# Designing a minibinder for an NmrA-like protein

The target is an NmrA-like domain-containing protein from Hypocreomycetidae.

Target sequence: MADPTPIPIILCGKTEFVGEKVIEALKPEIEVVHFILPGESGKVIIPELLRGNPPPSHPDLSTIGSGNYTRIPEAVVLGGAFEYEDIETLRDAVKAVDGSLGVSWIRQDTNLPAPPVTSPEYPKLMTKRTKEAIIELKRNGKLDRKTDRVEWY

Starting binder: GRREARREGYRLFLREVARLERRGFFSRADPRDRARYDAALRLLAAAERYDADDETEQTVLLEAHYIVFPDTPVAEVRAFEARVAALYRPAR

All structures and effects on binding described here are computed predictions, not measurements.

## The central helix and its neighbours

Q: Trial 1. True or false: swapping in T59Y on the binder's third helix strengthens binding.

A: False; predicted binding is essentially unchanged. The binder's Thr59 only grazes target Phe17 and Val18, while the larger tyrosine rests against target Val18 and Val117. Binder Thr56 loses its contact with target Pro120, which may offset the gain. The starting design is kept.

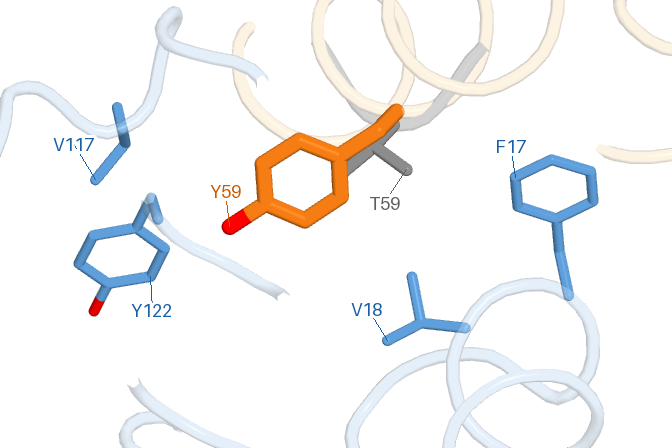
T59Y near target Phe17, Val18 and Val117, with the old side chain gray, the new one orange and target residues blue. Dashes in these pictures mark polar contacts in a single prediction; some don't hold up in repeat predictions, and the text doesn't count them.

Q: Trial 2. Do L43N and L62Y together make the binder stickier?

A: No, it is predicted to be less sticky, and both swaps are dropped. Binder position 43 still meets target Thr118. At position 62, leucine touches target Thr15 and Phe17, but tyrosine keeps only Phe17. Binder Glu81 also loses its packing and backbone hydrogen bond with that phenylalanine. The bulkier ring may disturb this patch, though neither swap is tested alone.

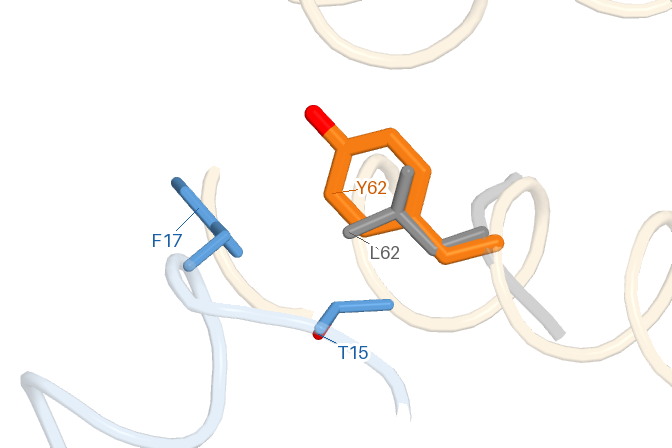
L62Y beside target Thr15 and Phe17.

Q: Trial 3. Would E63Q count as an affinity-maturing swap?

A: No, it erodes predicted affinity. Glu63, on the binder's third helix, forms a salt bridge with target Lys14. Glutamine is similar in size but neutral, and it finds no lasting contact, so the negative charge appears to matter. Glu63 stays.

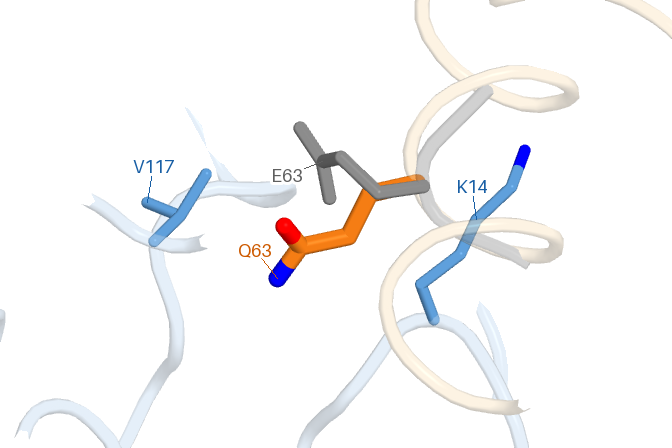
E63Q with target Lys14 and Val117.

Q: Trial 4. What is the expected outcome of Q58K relative to the best design so far?

A: Binding is likely impaired, so Gln58 stays. Both side chains lie against target Phe17, but with lysine in place, binder Leu62 loses touch with target Thr15. The swap may unsettle the packing of the third helix.

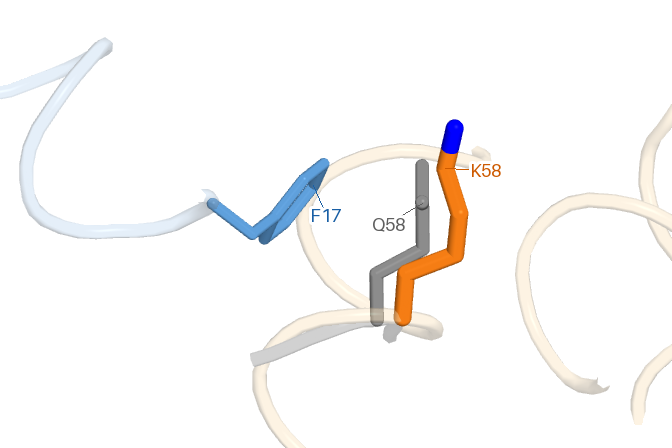
Q58K beside target Phe17.

## The flanking helices

Q: Trial 5. After L43S and E81L, does binding go down?

A: Yes, predicted binding falls sharply, and the pair is discarded. Binder Leu43 normally sits against target Thr118. Binder Glu81 packs against target Phe17 and hydrogen-bonds to its backbone, despite lying near the like-charged target Glu16. The variant cannot be placed reliably on the target, so its contacts are unknown. Leucine would remove the repulsion but also the hydrogen bond, and serine offers less packing surface; either loss could contribute.

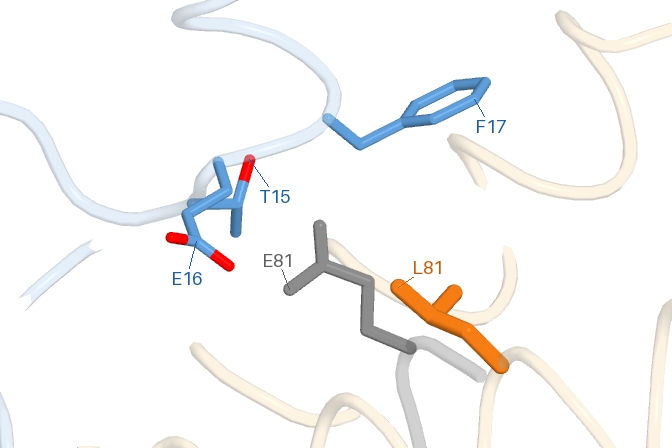
E81L with target Thr15, Glu16 and Phe17.

Q: Trial 6. Plainly put, does A47T help or harm binding?

A: Neither, really, according to the prediction. Ala47, on the binder's second helix, nestles against target Thr118, whereas threonine only brushes it. Binder Thr56 also parts from target Pro120. These contacts seem to matter little, and alanine is retained.

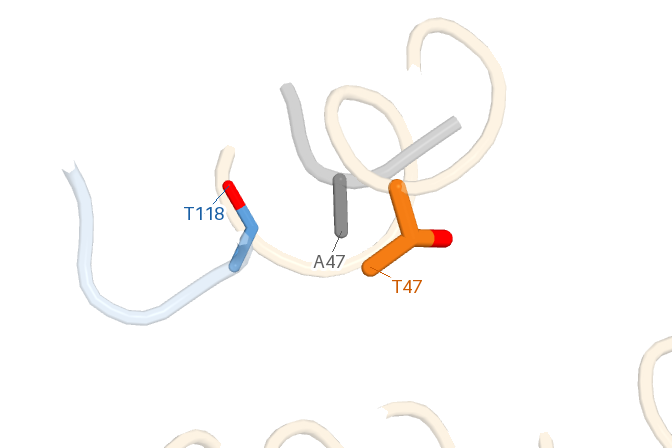
A47T beside target Thr118.

Q: Trial 7. True or false: combining R78E and E81L strengthens binding.

A: False; modelled binding gets much weaker, and neither swap is kept. On the binder's fourth helix, Arg78 forms a salt bridge with target Glu16 and a hydrogen bond to the backbone of target Leu61, while Glu81 bonds to the backbone of target Phe17. The variant has no dependable bound arrangement. Glutamate at 78 would plausibly repel target Glu16, but E81L, also present in trial 5, could share the blame.

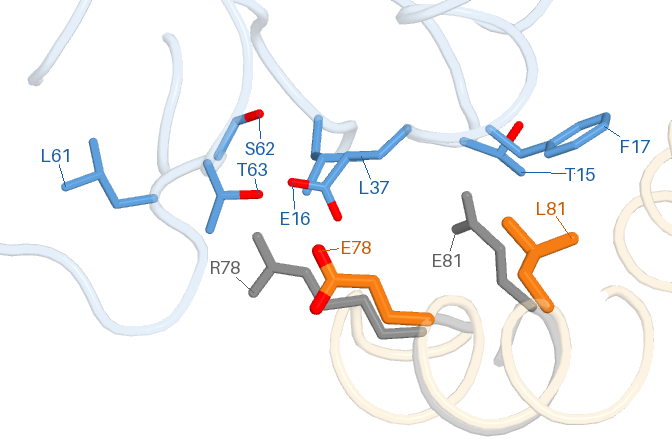
R78E and E81L laid onto the earlier design's pose, near target Glu16, Phe17, Leu37 and Leu61.

Q: Trial 8. Does A46E make the binder stickier?

A: Yes, it is predicted to be stickier. Ala46, on the binder's second helix, has no consistent contact with the target, while the longer glutamate just reaches target Pro116 and Thr118. A polar group may suit this loop edge, although such light contacts do not fully explain the gain. A46E joins the best design so far.

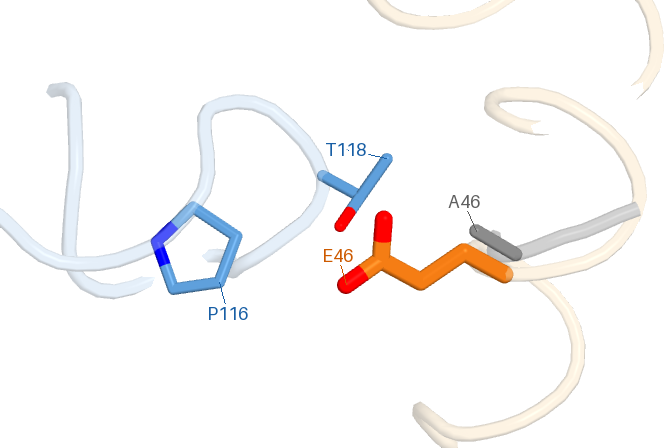
A46E with target Pro116 and Thr118.

Q: Trial 9. Would Y50L with A85V be considered affinity-maturing?

A: Yes, the pair raises predicted affinity, and both swaps are carried forward. Binder Tyr50 lies across target Thr118, Ser119 and Pro120, whereas leucine only skims Thr118. On the fourth helix, Val85 reaches target Phe17, giving a hydrophobic contact that alanine lacks.

Elsewhere, binder Leu43 gains target Val117, and binder Glu46 packs against and hydrogen-bonds to target Thr118. Binder Ala47, Glu55 and Thr56 lose contact with target Thr118, Phe17 and Pro120, respectively. The benefit could come from the valine, from resettling against the loop, or from both.

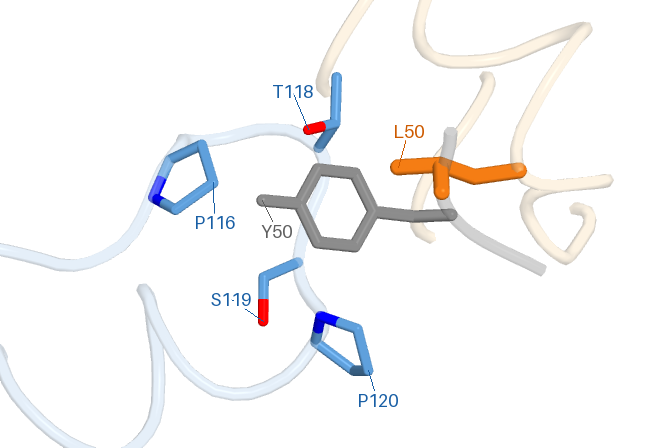
Y50L with target Pro116, Thr118, Ser119 and Pro120.

## Around the target's Lys14 and Glu16

Q: Trial 10. How are V74L and R78T together expected to compare with the best design so far?

A: Binding is likely to be severely impaired, so both are rejected. Binder Val74 fits against target Leu37, Pro38 and Asp60, and binder Arg78 engages target Glu16, Leu37 and Leu61. No trustworthy placement emerges for the variant. Threonine cannot make the salt bridge, and leucine may crowd the valine's site, but their effects cannot be separated.

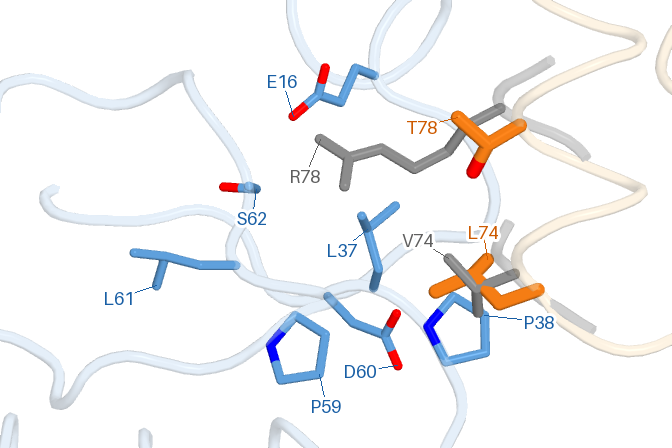
V74L and R78T with target Glu16, Leu37, Pro38, Asp60 and Leu61.

Q: Trial 11. Does binding drop after Y66S?

A: No, computed binding stays level. Tyr66, on the binder's third helix, touches target Lys14 and Ala81, and serine keeps only the lysine contact. The aromatic ring therefore seems dispensable, but removing it brings no gain, and Tyr66 remains.

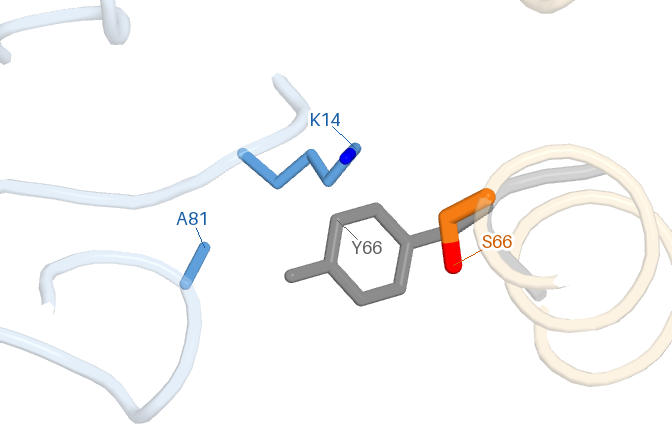
Y66S with target Lys14 and Ala81.

Q: Trial 12. In plain terms, is E81D helpful or harmful?

A: It harms predicted binding. Binder Glu81 lies against target Thr15, Glu16 and Phe17 and hydrogen-bonds to the backbone of the latter two. Aspartate makes only faint contact with Thr15 and Glu16, and binder Val74 loses target Pro38. The charge is unchanged, so reach is the likely issue: glutamate seems long enough to meet the backbone amides at the start of a target helix. Glu81 is kept.

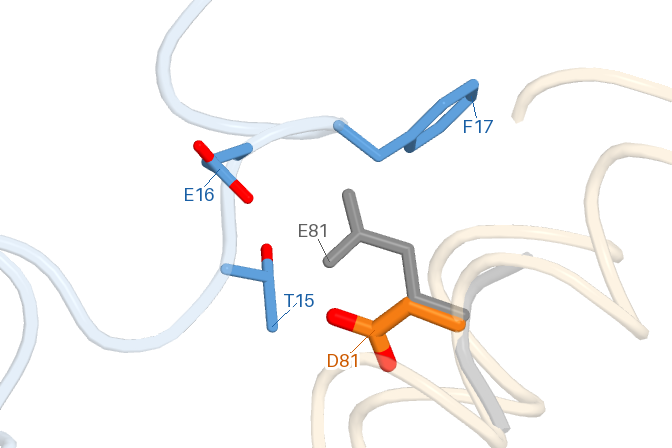
E81D with target Thr15, Glu16 and Phe17.

Q: Trial 13. True or false: V77I strengthens binding.

A: False; predicted binding gets weaker, and Val77 stays. At this site on the binder's fourth helix, valine and isoleucine both just graze target Lys14 and Thr15. The contacts do not explain the decline.

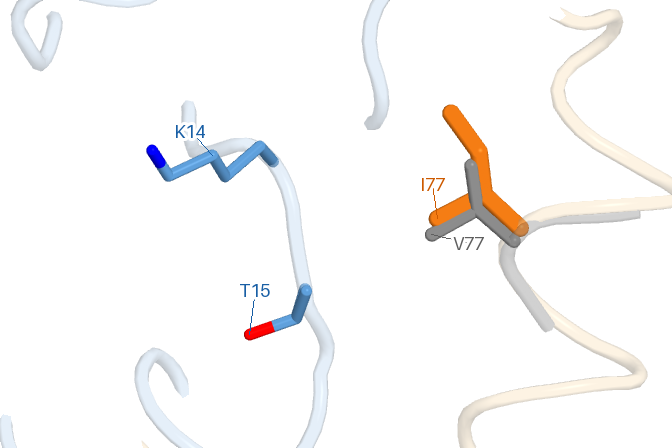
V77I near target Lys14 and Thr15.

## The target's Phe17 helix and surrounding loops

Q: Trial 14. Is the binder stickier with V60G and L62I?

A: No, it is predicted to be far less sticky, and the pair is dropped. Binder Ile62 keeps leucine's contacts with target Thr15 and Phe17, but Gly60 gives up most of valine's contact with target Thr118. Binder Glu46 also loses its hydrogen bond and packing there, and binder Val74 loses target Pro38. Glycine may leave a gap and loosen the third helix, though the branched isoleucine could contribute too.

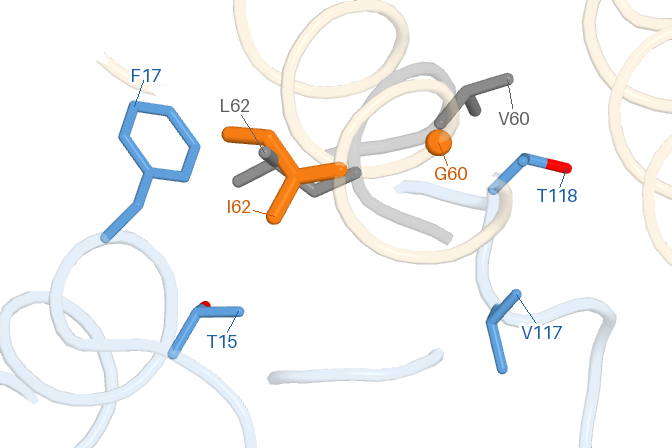
V60G and L62I with target Thr15, Phe17, Val117 and Thr118.

Q: Trial 15. Does R78W qualify as affinity-maturing?

A: No, modelled affinity erodes. Tryptophan hydrogen-bonds to target Glu16 and rests against it, along with target Leu37 and Asp60. However, arginine's salt bridge and its bond to the backbone of target Leu61 are gone, as is the contact between binder Val74 and target Pro38. Neutral bulk appears to be a poor substitute for positive charge beside these acidic residues. Arg78 stays.

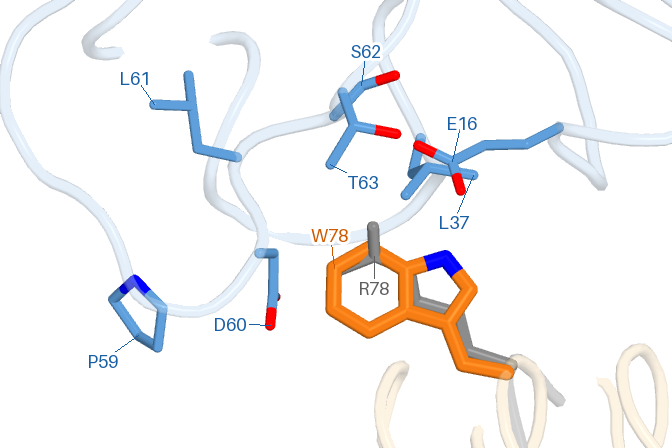
R78W with target Glu16, Leu37, Asp60 and Leu61.

Q: Trial 16. What outcome is expected for T59I against the best design so far?

A: Binding is likely improved, and the swap is kept. Binder Thr59 only brushes target Phe17, Val18 and Val117, whereas isoleucine settles against Phe17. Binder Val60 gains target Val117, although binder Glu46 loses its hydrogen bond to target Thr118. A medium-sized aliphatic side chain seems to suit this hydrophobic patch. Tyrosine, tried in the starting design, packs against the valines instead of Phe17 and brings no gain.

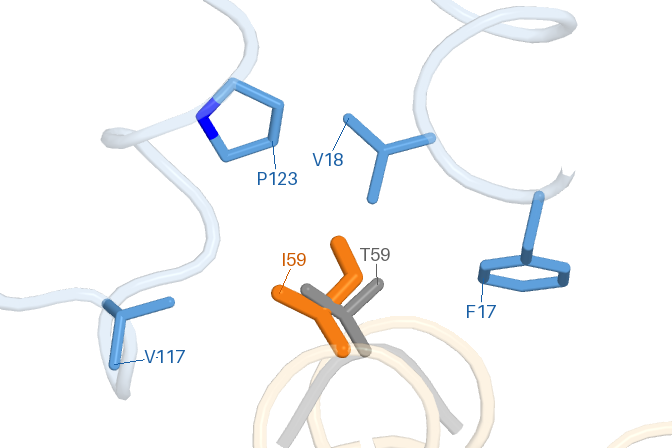
T59I with target Phe17, Val18, Val117 and Pro123.

## The whole interface

The best design overall carries A46E, Y50L, T59I and A85V. It is predicted to bind far better than the starting design, and its interface is modelled with confidence.

Final binder: GRREARREGYRLFLREVARLERRGFFSRADPRDRARYDAALRLLAEAERLDADDETEQIVLLEAHYIVFPDTPVAEVRAFEARVVALYRPAR

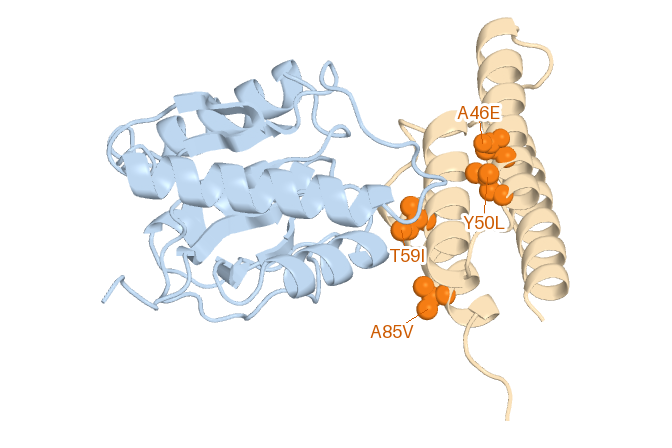
The final complex, with the target pale blue, the binder pale orange and side chains that differ from the start as orange spheres.

The predictions favor a binder that surrounds target Phe17 with Gln58, Ile59, Leu62 and Val85. Isoleucine at 59 helps on its own, whereas valine at 85 is supported only together with Y50L. Against the target's Val117 and Thr118, they favor a glutamate at binder position 46 and, judging from paired swaps, hydrophobic residues at 43 and 60.

They also favor specific charged side chains on the binder: Glu63 opposite target Lys14, Arg78 opposite target Glu16, and Glu81 reaching the backbone of target Glu16 and Phe17. Binder Val74 covers the neighbouring loops, while positions 47 and 66 tolerate the swaps tried.

The predictions argue against neutralizing position 63, replacing Arg78, shortening Glu81, or placing lysine at 58 or isoleucine at 77. With less certainty, because these swaps come only in pairs, they also disfavor small polar residues at 43, glycine at 60, tyrosine or isoleucine at 62, and leucine at 74 or 81.